# Editing a minibinder against a cupin domain

The starting design is a 71-residue minibinder that lays two helices across the strands of its target, a cupin type-2 domain-containing protein from an Acidobacteriota bacterium. Every structure and outcome here is computed; nothing is measured.

Target sequence: MRLNRKFLAGLTAGVLVTGFSFYFHSSSATENTAKILLENERVRVREVRLEPGMKPGPHTHPYAHVGVILDAGTLQFNDPDGKSEKRTFESGDVGWRDAKVTHEVVNVGKSPMRVIEVEIK

Starting binder: DDADSRPPSQVSVSRMLRILMAELRRLLAQYEAANASGGAPSEEEREALRIIRFVLRALERMRRRARRRRS

In binder helix 1, M16 meets target W96, while L20 and L24 cover target V66, I120 and V118. Binder E23 forms a salt bridge with target R42, and binder L27 and Y31 rest on target L38. In helix 2, I51, I52 and V55 cover a hydrophobic patch including target L37, V45, V68 and I116. Binder F54 lies against target V68, L70 and G92, and binder L59 and M62 meet target V94.

Each trial edits the parent sequence, meaning the best binder so far.

## Trial 1: I52→F, F54→L, V55→I

These edits are computed to be strongly unfavorable. No reliable pose emerges, so the new contacts are unknown. All three side chains remain hydrophobic, suggesting that the surface around target V45 and V68 also demands the right shape.

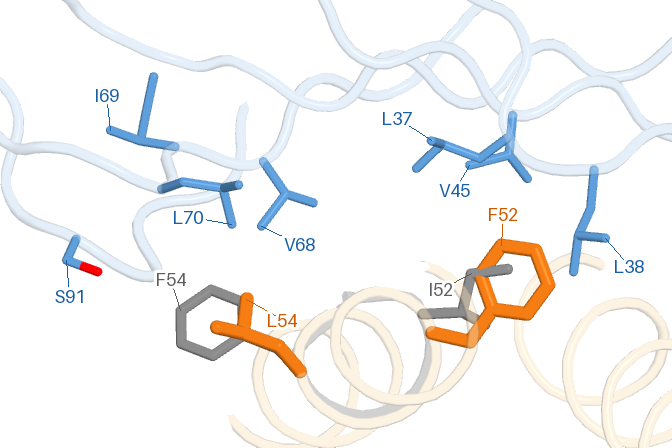
F54→L and I52→F overlaid on the parent pose near target L38, V45 and L70, with old side chains gray, new ones orange and target residues blue. Here and below, any dashes link polar atoms that lie close in one sampled model; only those that persist from model to model count as bonds in the text.

## Trial 2: S5→Q, R26→I, M62→R

Predicted affinity is higher, and this variant becomes the parent sequence. Positions 5 and 26 make no lasting target contact before or after. Binder R62 rests on target V94 as methionine did, plausibly through its hydrocarbon stem. The binder shifts, but the contacts do not explain the gain.

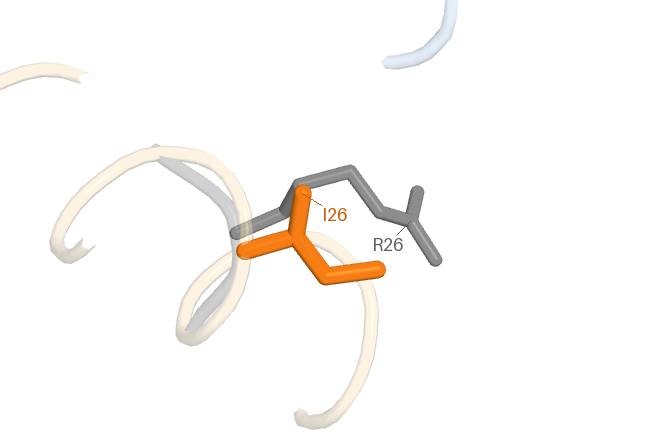
R26→I, with the old binder overlaid on the new pose and no target residue near enough to draw.

## Trial 3: L27→N, Y31→H, E47→D

The variant scores below the parent sequence. Binder L27 spans target L38, E39, N40 and V43; asparagine packs only against L38 and hydrogen-bonds to N40. Binder H31 merely grazes target L38, and position 47 loses a faint contact with target R114. Lost packing probably outweighs the new hydrogen bond.

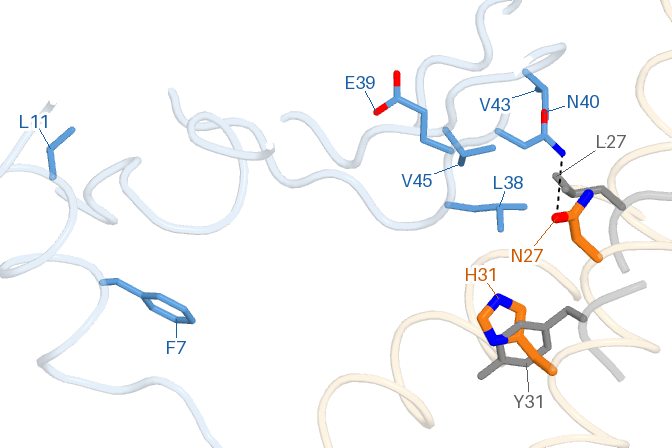
L27→N and Y31→H beside target L38, E39, N40 and V43.

## Trial 4: D2→Q, A48→Q, F54→K

The calculation strongly disfavors this set. Position 2 loses a marginal contact with target R87, while Q48 still meets target L37. Lysine at 54 keeps target L70 but loses G92, perhaps because a flat ring covers glycine's exposed backbone better than a flexible, charged chain.

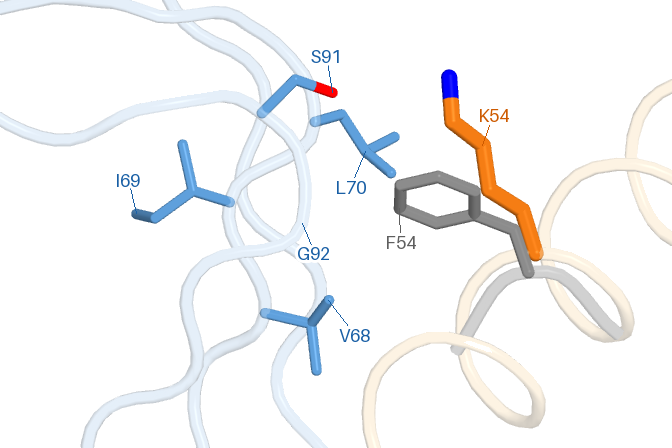
F54→K near target V68, L70 and G92.

## Trial 5: D1→E, L27→E, F54→R

Predicted affinity is lower. Position 1 stays off the interface. Binder E27 hydrogen-bonds to target N40, and binder R54 to target S91 and the L70 backbone. However, the arginine approaches the like charge of target R114, and binder L24, Y31 and I52 lose packing, which may outweigh those bonds.

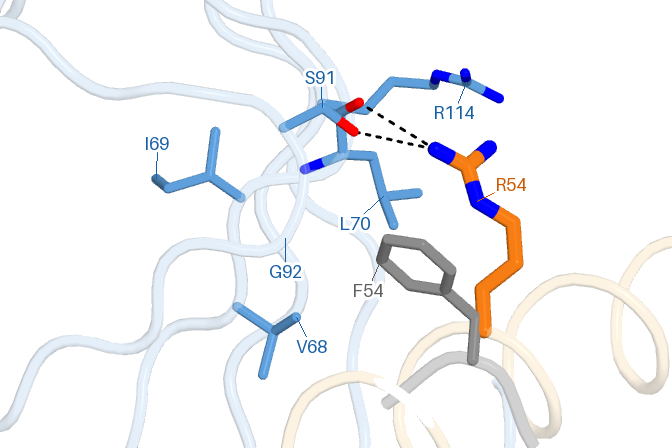
F54→R with target L70, S91 and R114.

## Trial 6: L20→M, Q30→I, V55→F

This combination scores far below the parent sequence, with no dependable pose. In the parent, binder L20 covers target V66, V118 and I120, while binder Q30 brushes target N40. Binder V55 sits against target V68 and I116, where a phenyl ring may not fit.

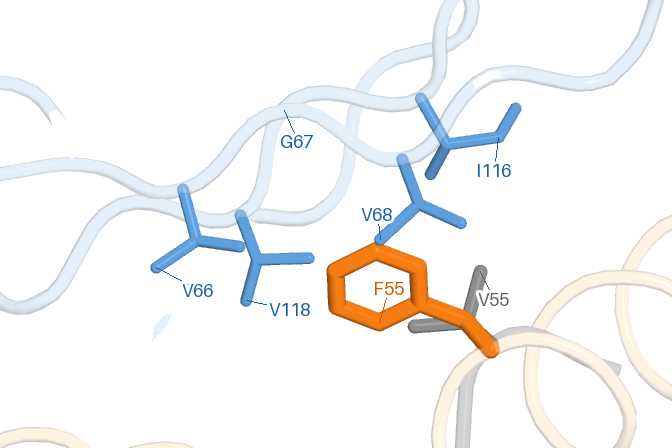
V55→F overlaid on the parent pose near target V66, V68 and I116.

## Trial 7: L20→F, Y31→M, V55→M

Here predicted affinity is much lower. Binder F20 keeps leucine's partners and M55 adds target V45, but binder M31 leaves target L38, and binder L27 and A48 lose contacts. Extra bulk in the center may displace the helices at the edges' expense.

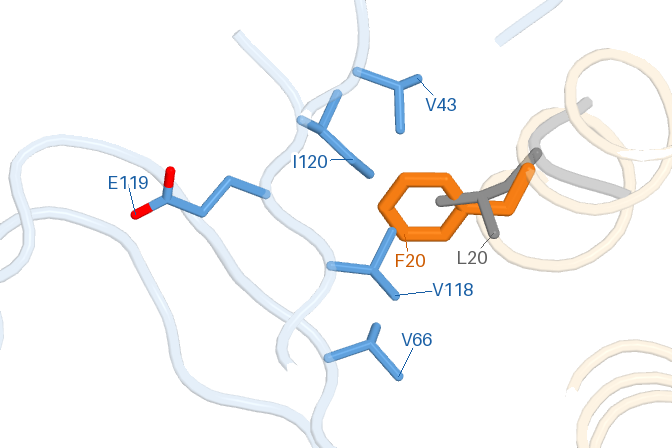
L20→F near target V66, V118 and I120, with the old binder overlaid on the new pose.

## Trial 8: L24→A, L27→A, Y31→D

Together these are computed to be unfavorable. Position 24 loses target V118, position 27 retains only target L38, and aspartate at 31 gives up tyrosine's contact with that leucine. The shorter side chains probably leave this hydrophobic patch poorly covered.

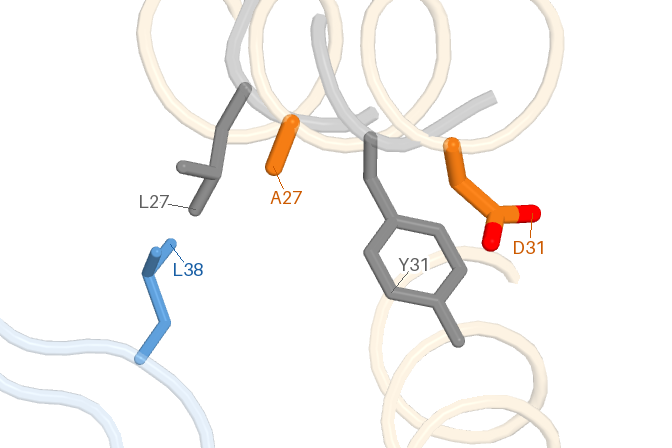
L27→A and Y31→D near target L38, with the old binder overlaid on the new pose.

## Trial 9: L20→F, E23→L, I52→T

The variant is strongly disfavored by the calculation and cannot be placed reliably. Leucine cannot form the salt bridge to target R42, threonine brings a hydroxyl where isoleucine met target L38 and V45, and phenylalanine enlarges position 20. Any of these could contribute.

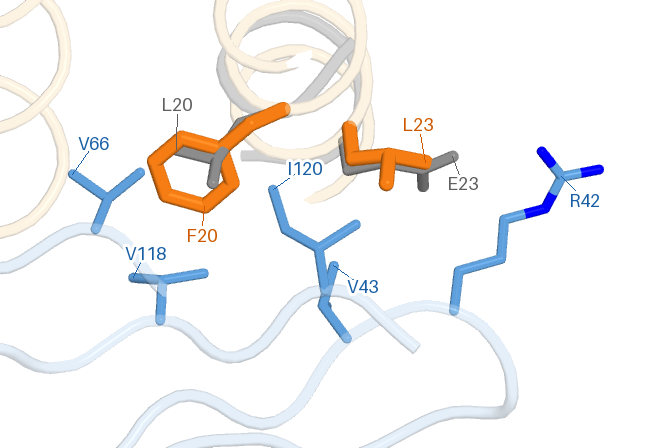
L20→F and E23→L with target R42, V43, V66 and I120.

## Trial 10: D1→N, Q30→E, I51→E

Predicted affinity is essentially unchanged, and the parent sequence stays. Position 1 remains free, while binder E30 hydrogen-bonds to target N40. Binder E51 loses target L37, keeps L70 and I116, and forms a salt bridge with target R114, though near the negative target E47. Gains and costs may cancel.

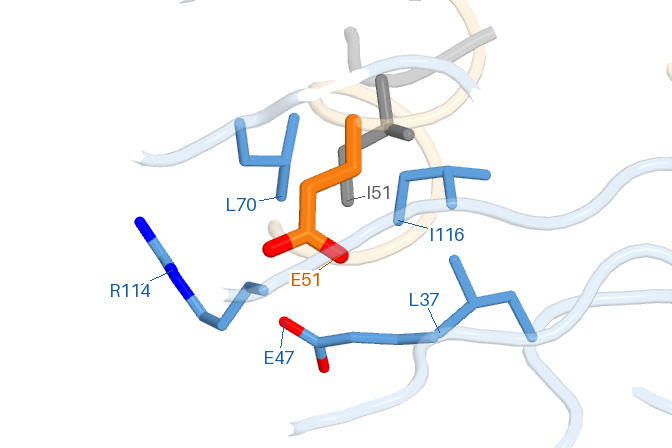
I51→E among target L37, E47, L70, R114 and I116.

## Trial 11: M16→V, Y31→L, F54→H

This set is computed to be highly unfavorable. The original residues cover target W96, L38 and the L70/G92 pair, respectively. Smaller or more polar replacements may loosen all three sites, but no trustworthy pose is available to check.

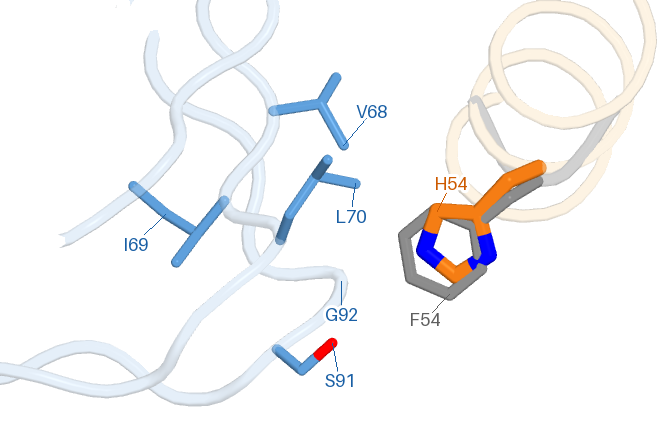
F54→H overlaid on the parent pose near target L70, S91 and G92.

## Trial 12: A34→H, A58→M, R62→Y

The variant scores about level with the parent sequence and is not kept. Position 34 stays out of contact, binder M58 adds target V68 to G92, and binder Y62 retains target V94. Binder R61 also gains a hydrogen bond to the target G92 backbone. This end seems to accept bulk without rewarding it.

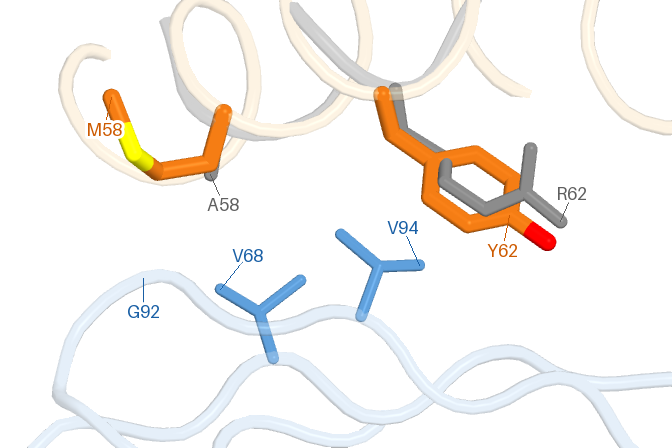
A58→M and R62→Y beside target V68, G92 and V94.

## Trial 13: D1→E, L24→H, L59→S

Predicted affinity is far lower. Position 1 again touches nothing steadily. Binder H24 loses target V118, binder S59 only skims target V68 and V94, and binder L20 slips off target V66 and I120. Polar side chains appear ill suited to these valines.

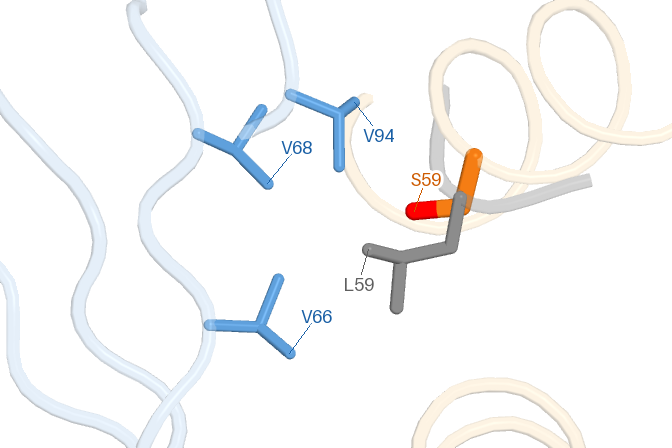
L59→S near target V66, V68 and V94.

## Trial 14: M16→E, I26→E, Y31→L

The calculation disfavors these edits. Positions 16 and 31 still meet target W96 and L38, respectively, and 26 remains free, so their contacts offer little explanation. The cost may lie in the shifted pose, where binder L27 loses target E39 and binder A48 loses target L37.

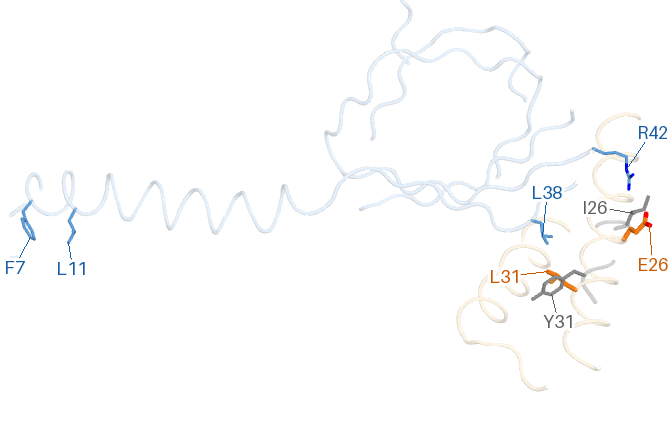
Y31→L and I26→E with target F7, L11, L38 and R42.

## Trial 15: L27→Q, Q30→E, F54→Y

The result scores below the parent sequence. Binder Y54 keeps its packing and hydrogen-bonds to target S91 and the G92 backbone. In helix 1, however, Q27 retains only target L38, E30 leaves target N40, and binder L24 and Y31 lose packing. These losses could mask a benefit from tyrosine.

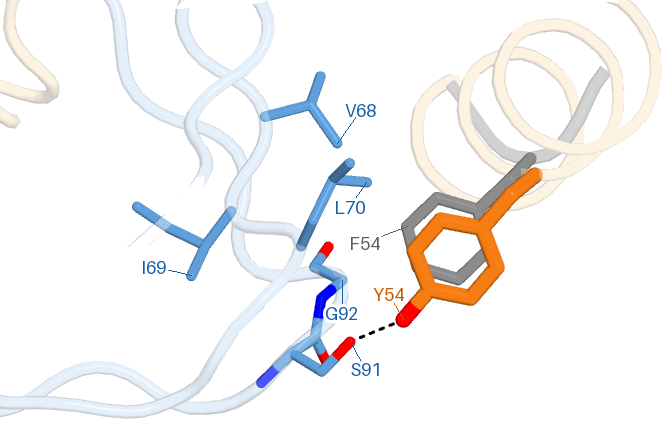
F54→Y beside target L70, S91 and G92.

## Trial 16: P8→M, M21→I, R67→E

These edits are computed to be favorable, and all enter the parent sequence. Binder M8 lies on target W96, as proline did; positions 21 and 67 remain off the interface. The pose adjusts and binder L59 gains target V68. That packing may help, but no single edit can be credited.

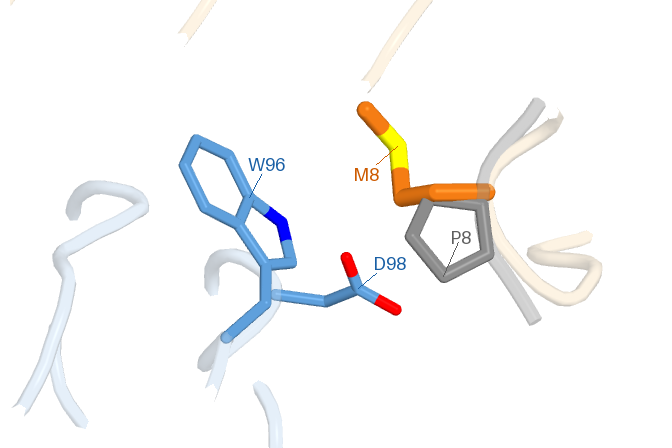
P8→M near target W96 and D98.

## Trial 17: R6→G, I19→M, A48→T

The calculation is indifferent to this set, so the parent sequence stands. Position 6 stays free, binder M19 reaches target I120, and position 48 moves from target L37 to L38. Binder E47 gains a salt bridge with target R114, but binder E23 and L24 lose packing, apparently an even trade.

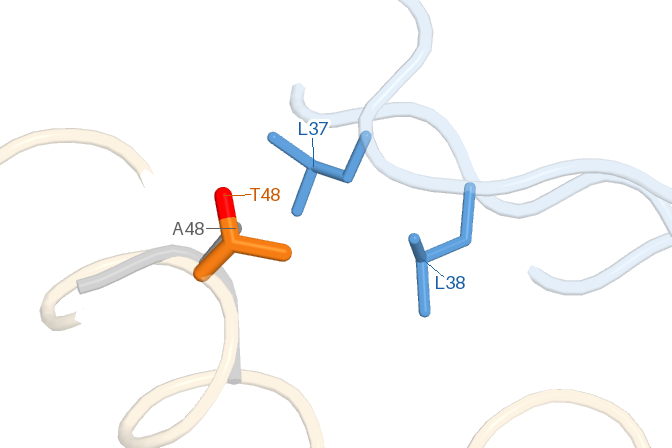
A48→T beside target L37 and L38.

## Trial 18: L24→V, L59→E, R62→L

Predicted affinity is sharply lower. Binder L62 keeps target V94, but binder V24 scarcely reaches target V118, and glutamate at 59 abandons target V68 and V94. Valine may be too short, and a carboxylate is probably costly to bury against this nonpolar surface.

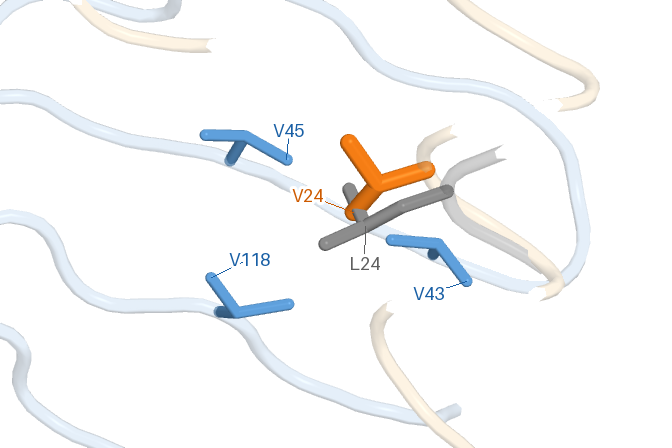
L24→V near target V43, V45 and V118.

## Trial 19: L24→G, L27→R, E44→P

This variant scores far below the parent sequence. Binder G24 loses target V118, binder R27 holds only target L38, and binder Q30 and Y31 lose their partners. Position 44 has no stable contact either way. Glycine and proline may also destabilize the helices.

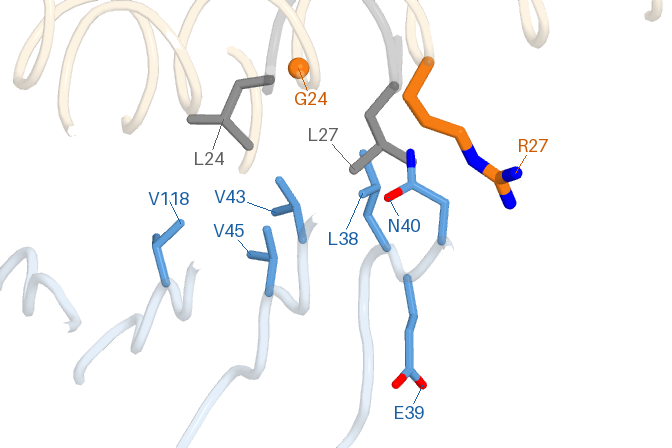
L27→R and L24→G with target L38, N40, V43 and V118.

## The resulting design

The best design comes from trial 16 and has higher predicted affinity than the start, with a confidently modelled interface. It carries S5→Q, R26→I and M62→R, followed by P8→M, M21→I and R67→E.

Final binder: DDADQRPMSQVSVSRMLRILIAELRILLAQYEAANASGGAPSEEEREALRIIRFVLRALERRRRRAERRRS

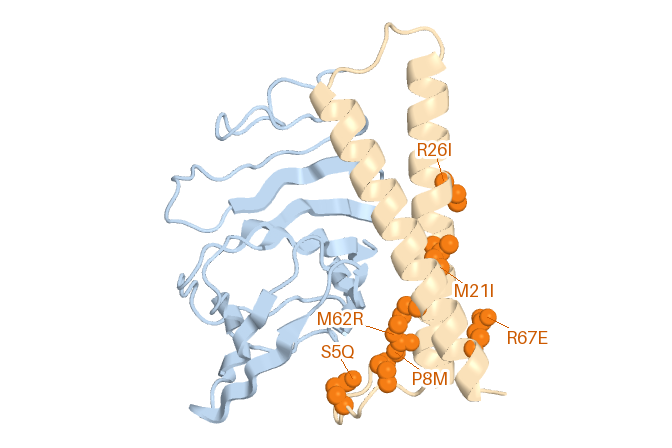
The final complex, with the target pale blue, the binder pale orange and side chains that differ from the start as orange spheres.

## What this target wants

The predictions favor a closely fitted hydrophobic face: binder leucines at 20, 24 and 27 over target V66, V118 and L38, and binder I52, V55 and L59 over target L38, V68, I116 and V94. Around this core, they favor aromatic rings at binder 31 and 54, methionines at 8 and 16 against target W96, and glutamate at 23 paired with target R42. Because edits come in groups, each preference is an inference.

The calculation disfavors sets that enlarge binder V55, replace L20 or I52, or put shorter or polar residues at 24, 27 or 59. New hydrogen bonds do not rescue variants that lose core packing. Binder 58 and 62 appear to tolerate bulk, and 51 a glutamate near target R114. The predicted gains come from editing the periphery and positions outside the interface while leaving the hydrophobic core intact.